# Recognition of a bacterial DUF1330 protein by a nanobody

A surface that mixes small hydrophobic groups with charged and polar ones poses a double problem: a binder must fit against the first without stripping water from the second and offering nothing in return. The site on this bacterial DUF1330 domain-containing protein was such a surface, formed by a helical face and adjoining strand residues. Nothing was measured at the bench; all structures and outcomes were computed predictions.

Target sequence: MSRTSVDDSSAYDHRMAKGYWVVAYRWVSDPDALAKYGAQAGPVVLAEGGRFVVRGGKATGREHGAAERTVVVEFPSYDAAVAAYESDAYQAAVRILDGVAERDFRIVEGPE

Starting nanobody (VHH): QVQLQESGGGLVQAGGSLRLSCAASGYTLSNLIVAWYRQAPGKEREFVAAIVTDALTNYADSVKGRFTISRDNAKNTVYLQMNSLKPEDTAVYYCAAVDESGSDVRLYWGQGTQVTVSS

Numbering is sequential along each chain and follows no antibody scheme. Every replacement was made in the binder, and each variant was compared with the reference, the best design up to that step.

1. The replacements p.Leu56Tyr and p.Asn58Leu altered CDR2, where Leu56 lay against target Asp32 and Lys36, and Asn58 touched target Lys36 and hydrogen-bonded to Gln40. The variant was predicted to bind far worse. It had no reliable pose, so neither the added bulk nor the missing amide could be singled out.

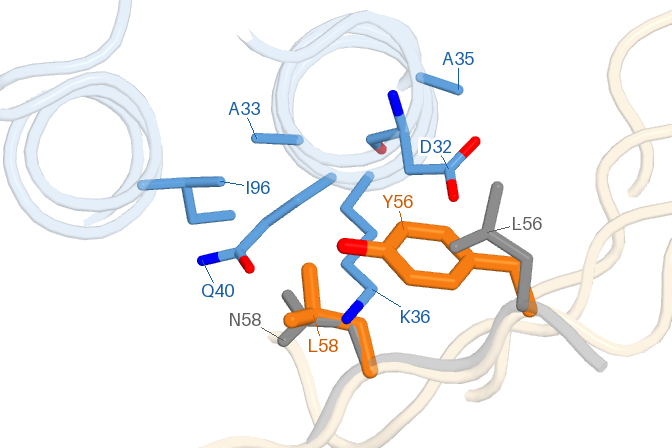
Replacements p.Leu56Tyr and p.Asn58Leu on the reference pose, with old side chains gray, new ones orange, and target residues including Asp32, Lys36 and Gln40 blue. Each close-up shows one of several predicted models, with close polar atoms joined by dashes; some don't hold up in repeat predictions, and the text doesn't count them.

2. In CDR3, p.Leu107Asp exchanged a leucine that rested on target Pro43 and Leu46. After this replacement, the model showed a large loss in affinity. No dependable pose emerged, plausibly because a carboxylate is costly to desolvate against a nonpolar patch.

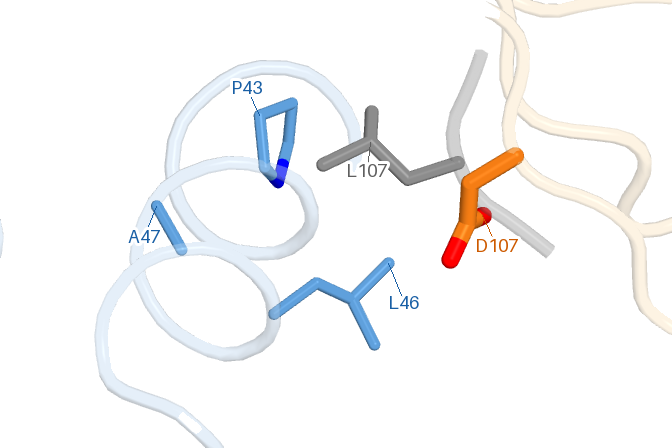
Replacement p.Leu107Asp on the reference pose, beside target Pro43, Leu46 and Ala47.

3. This step paired p.Asn58Asp, beside target Lys36 and Gln40, with p.Ser103Arg, at a CDR3 position lacking steady contacts. With both in place, predicted binding rose sharply, and the variant became the reference. Asp58 kept the asparagine's contacts, and Arg103 found no steady partner. Binder Val52 gained target Ala39, while framework Tyr37 lost its contacts and Leu107 left target Leu46. Attraction between Asp58 and the lysine was a plausible cause, although this step did not separate the replacements.

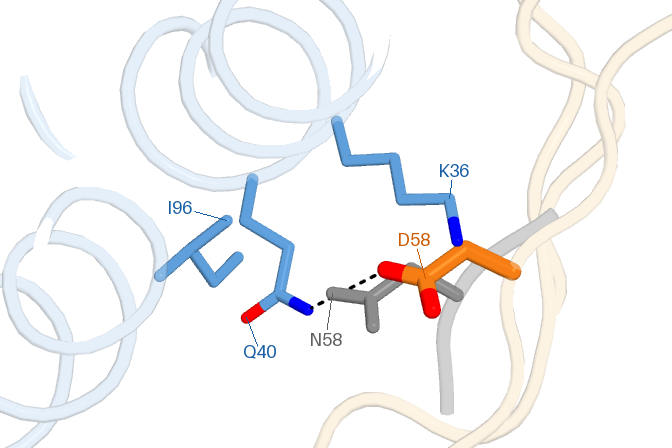
Replacement p.Asn58Asp beside target Lys36, Gln40 and Ile96.

4. The replacement p.Val105Ala shortened a CDR3 side chain that touched target Leu46, Phe52 and Arg55. The computed verdict was weaker binding. Of these partners, alanine reached only Leu46. Despite some contacts gained elsewhere, uncovering the strand residues probably cost more, and Asp58 also lost its hydrogen bond to target Gln40.

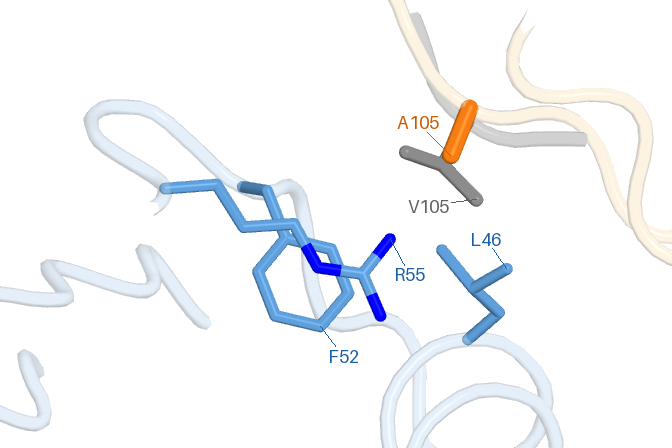
Replacement p.Val105Ala beside target Leu46, Phe52 and Arg55.

5. Here p.Asp58Glu, p.Asp104Ser and p.Leu107Asp came together. Asp58 had engaged target Lys36 and Gln40, Leu107 had touched target Pro43, and Asp104 had no steady partner. The variant was predicted to bind far worse. It adopted a different pose, with Glu58 on target Pro43, Ser104 hydrogen-bonded to target Arg51, and Asp107 disengaged. Given step 2, Asp107 may have sufficed for the loss.

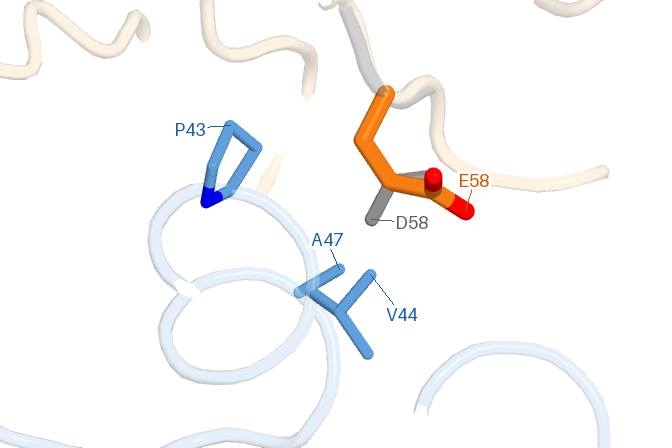
Replacement p.Asp58Glu, with the old binder laid onto the new pose, near target Pro43, Val44 and Ala47.

6. The replacement p.Leu56Val changed the residue lying on target Asp32 and Lys36. Afterwards, modelled affinity was far below that of the reference. Valine touched the same residues, so the contacts did not explain the loss; its shorter, β-branched shape may have fitted less closely.

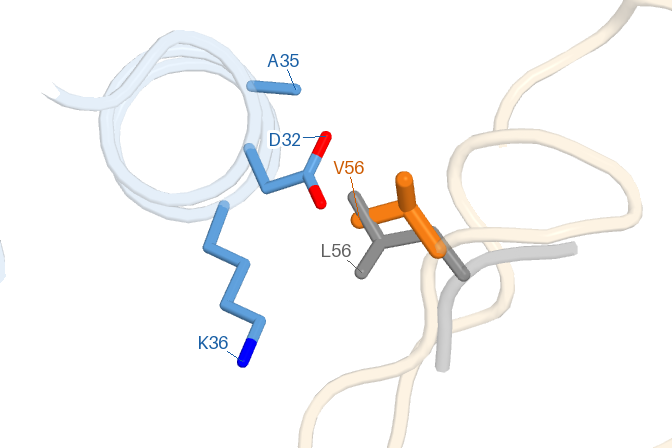
Replacement p.Leu56Val beside target Asp32, Ala35 and Lys36.

7. This step combined p.Ile33Ser, p.Asp58Leu and p.Arg106Val. Ile33 of CDR1 had covered target Ala39, Asp58 had met target Lys36 and Gln40, and Arg106 had grazed target Leu46. With these in place, predicted binding fell steeply. The model could not place the binder reliably; lost nonpolar cover and lost negative charge were both possible causes.

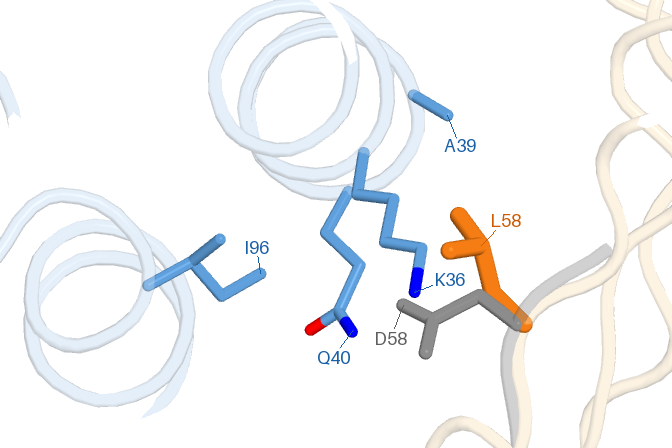
Replacement p.Asp58Leu on the reference pose, near target Lys36, Ala39 and Gln40.

8. The replacements were p.Thr57Glu, p.Asp58Ser and p.Leu107Met. Thr57 had brushed target Lys36, Asp58 had engaged that lysine and Gln40, and Leu107 had rested on target Pro43. The prediction was much weaker binding. Glu57 stayed peripheral and Met107 added target Leu46, but Ser58 lacked both the charge and the hydrogen bond, perhaps outweighing the extra packing.

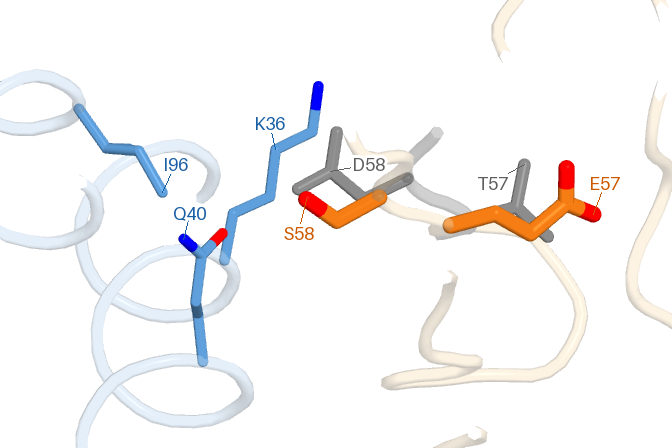
Replacements p.Thr57Glu and p.Asp58Ser near target Lys36, Gln40 and Ile96.

9. In CDR2, p.Val52Ile enlarged a residue seated on target Ala35, Lys36 and Ala39. The variant was predicted to bind better and became the reference. Isoleucine kept the same partners, while Leu56 lost contact with target Lys36. The extra carbon probably filled space above the small alanines more completely.

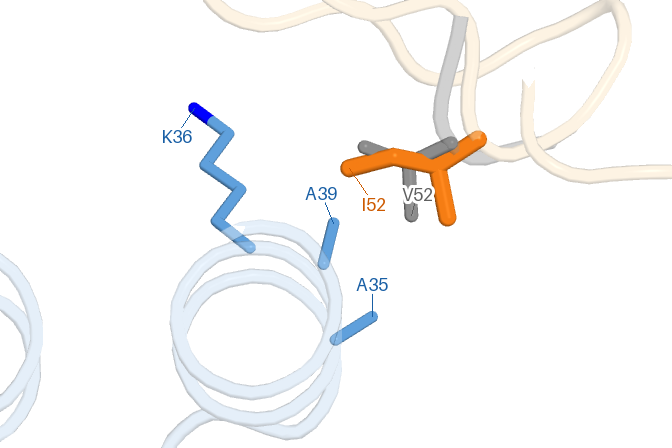
Replacement p.Val52Ile against target Ala35, Lys36 and Ala39.

10. The replacement p.Ile52Arg changed that same contact with target Ala35, Lys36 and Ala39. After it, the binder showed a large loss in computed affinity. No credible pose remained; a long cation presumably suited neither the alanines nor the lysine.

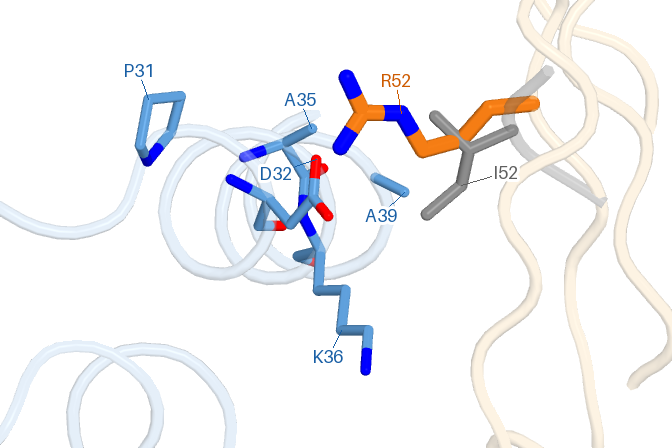
Replacement p.Ile52Arg on the reference pose, near target Asp32, Ala35, Lys36 and Ala39.

11. Together, p.Ile52Glu and p.Val105His altered the isoleucine on the target helix and the valine on target Phe52 and Arg55. With both present, expected binding dropped sharply. The pose was uncertain, and either polar side chain could have disrupted nonpolar packing.

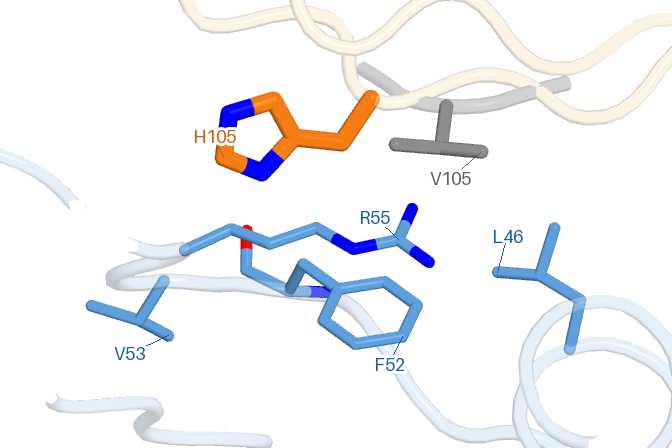
Replacement p.Val105His near target Leu46, Phe52 and Arg55.

12. Alone, p.Asp58Ser changed a residue that, in this reference, touched target Lys36 without hydrogen-bonding to Gln40. The computed verdict was far weaker binding. Serine still touched the lysine, which suggested that charge mattered more than mere contact. In addition, Ile52 lost target Ala35, and binder Glu44 approached the like-charged target Asp88.

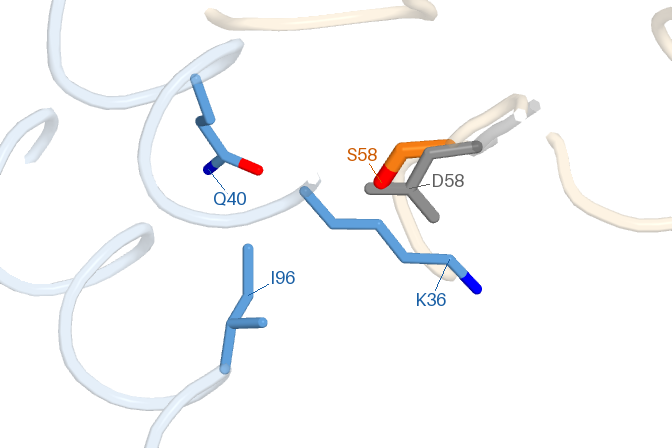
Replacement p.Asp58Ser beside target Lys36, Gln40 and Ile96.

13. This step joined p.Asn31Thr, p.Asp58Asn and p.Leu107Val. Asn31 of CDR1 had no steady contact, whereas Asp58 and Leu107 had met target Lys36 and Pro43, respectively. The variant was predicted to bind worse. Thr31 stayed free, Asn58 hydrogen-bonded to target Gln40, and Val107 reached target Pro43 and Leu46. The added contacts may not have repaid the missing charge.

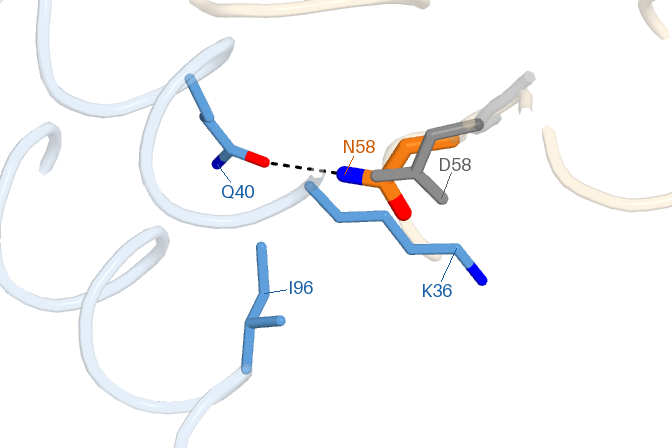
Replacement p.Asp58Asn beside target Lys36, Gln40 and Ile96.

14. In CDR3, p.Asp104Glu and p.Val105Pro changed an aspartate that skimmed target Arg51 and the valine on target Phe52 and Arg55. Afterwards, modelled affinity was lower than the reference's. Glu104 formed a salt bridge with target Arg51, but Pro105 lost target Arg55. Reduced packing or a constrained backbone may have outweighed the new ion pair.

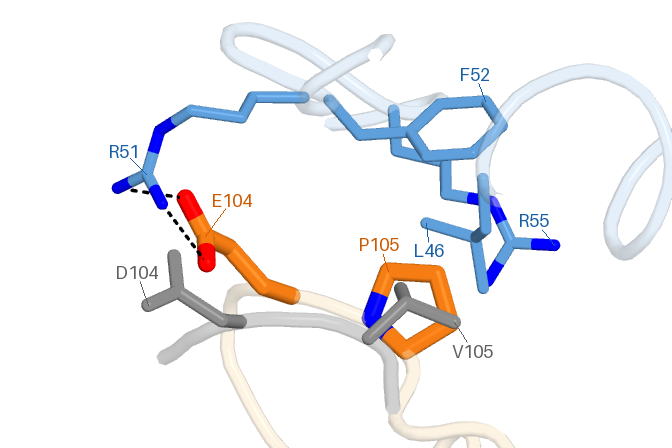
Replacements p.Asp104Glu and p.Val105Pro near target Arg51, Phe52 and Arg55.

15. By itself, p.Asp58Asn exchanged the carboxylate beside target Lys36 for an amide of similar size. With it in place, predicted binding fell steeply. Asn58 kept the lysine contact and hydrogen-bonded to target Gln40, while Ile52 lost target Ala35. This isolated the value of Asp58, most likely its charge. The contacts did not clearly explain why step 13 had suffered less.

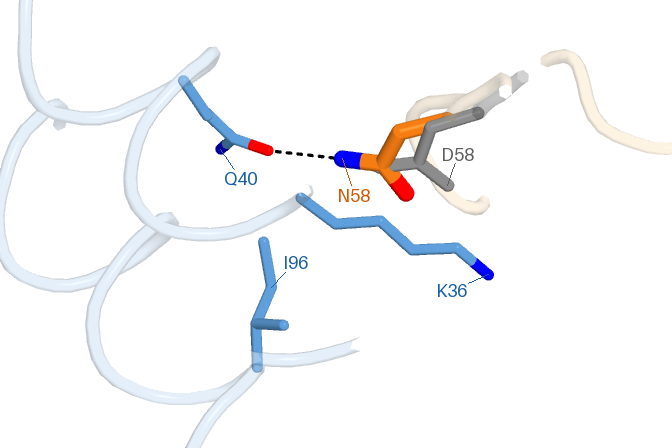
Replacement p.Asp58Asn near target Lys36, Gln40 and Ile96.

16. The replacements p.Val98Leu, p.Glu100Tyr and p.Arg106Ser all lay in CDR3. Val98 had lacked steady contacts, Glu100 had formed a salt bridge with target Arg55, and Arg106 had grazed target Leu46. The prediction was stronger binding, and the variant became the reference. Leu98 reached target Ala39 and Pro43. Tyr100 lay against target Gly38 and Arg55 and hydrogen-bonded to the glycine's backbone, while the backbones of binder Tyr100 and Gly102 bonded to the arginine. Ser106 remained marginal. The new packing and hydrogen bonds probably outweighed the lost salt bridge, although no single replacement could be credited.

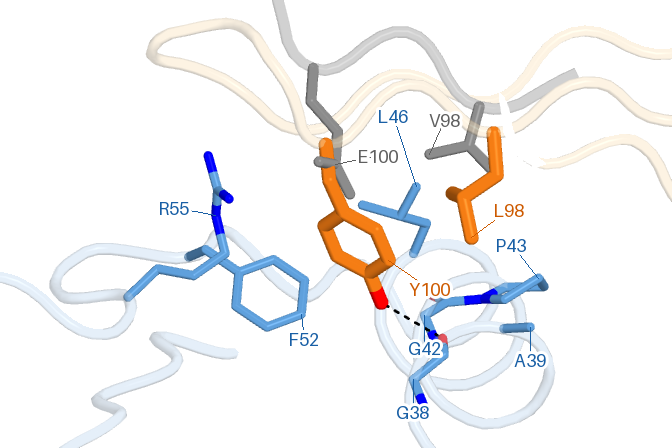
Replacements p.Val98Leu and p.Glu100Tyr near target Gly38, Ala39, Pro43 and Arg55.

The best design overall carried p.Val52Ile, p.Asn58Asp, p.Val98Leu, p.Glu100Tyr, p.Ser103Arg and p.Arg106Ser. It was predicted to bind far better than the start, with a confidently modelled interface.

Final sequence: QVQLQESGGGLVQAGGSLRLSCAASGYTLSNLIVAWYRQAPGKEREFVAAIITDALTDYADSVKGRFTISRDNAKNTVYLQMNSLKPEDTAVYYCAALDYSGRDVSLYWGQGTQVTVSS

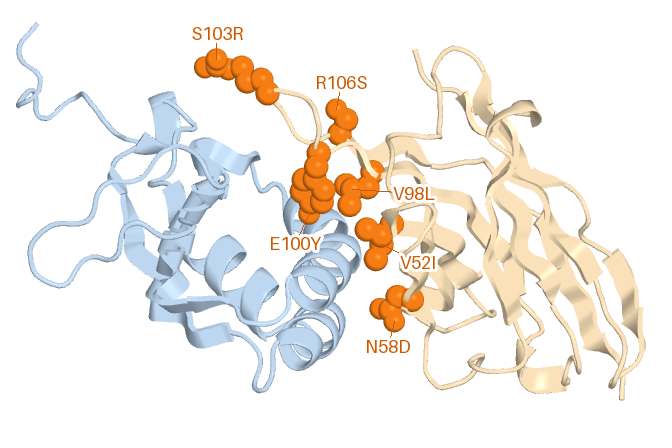
The final complex, with the target pale blue, the binder pale orange, and side chains differing from the start as orange spheres.

The predictions favored aliphatic cover along the target helix: binder Ile33, Ile52 and Leu56 over the stretch from target Asp32 to Ala39, and binder Leu98 and Leu107 around target Pro43, with framework Phe47 against target Gln40. Beside target Lys36, they preferred aspartate at binder position 58 to serine or asparagine, even when asparagine offered an extra hydrogen bond. At target Phe52 and Arg55, they favored binder Val105 and, as part of a joint change, Tyr100 with backbone hydrogen bonds to the arginine.

They disfavored charged side chains at binder positions 52 and 107, shorter ones at 56 and 105, and loss of the charge at 58. An added hydrogen bond or salt bridge did not improve predicted binding when it came with the loss of Asp58 or Val105.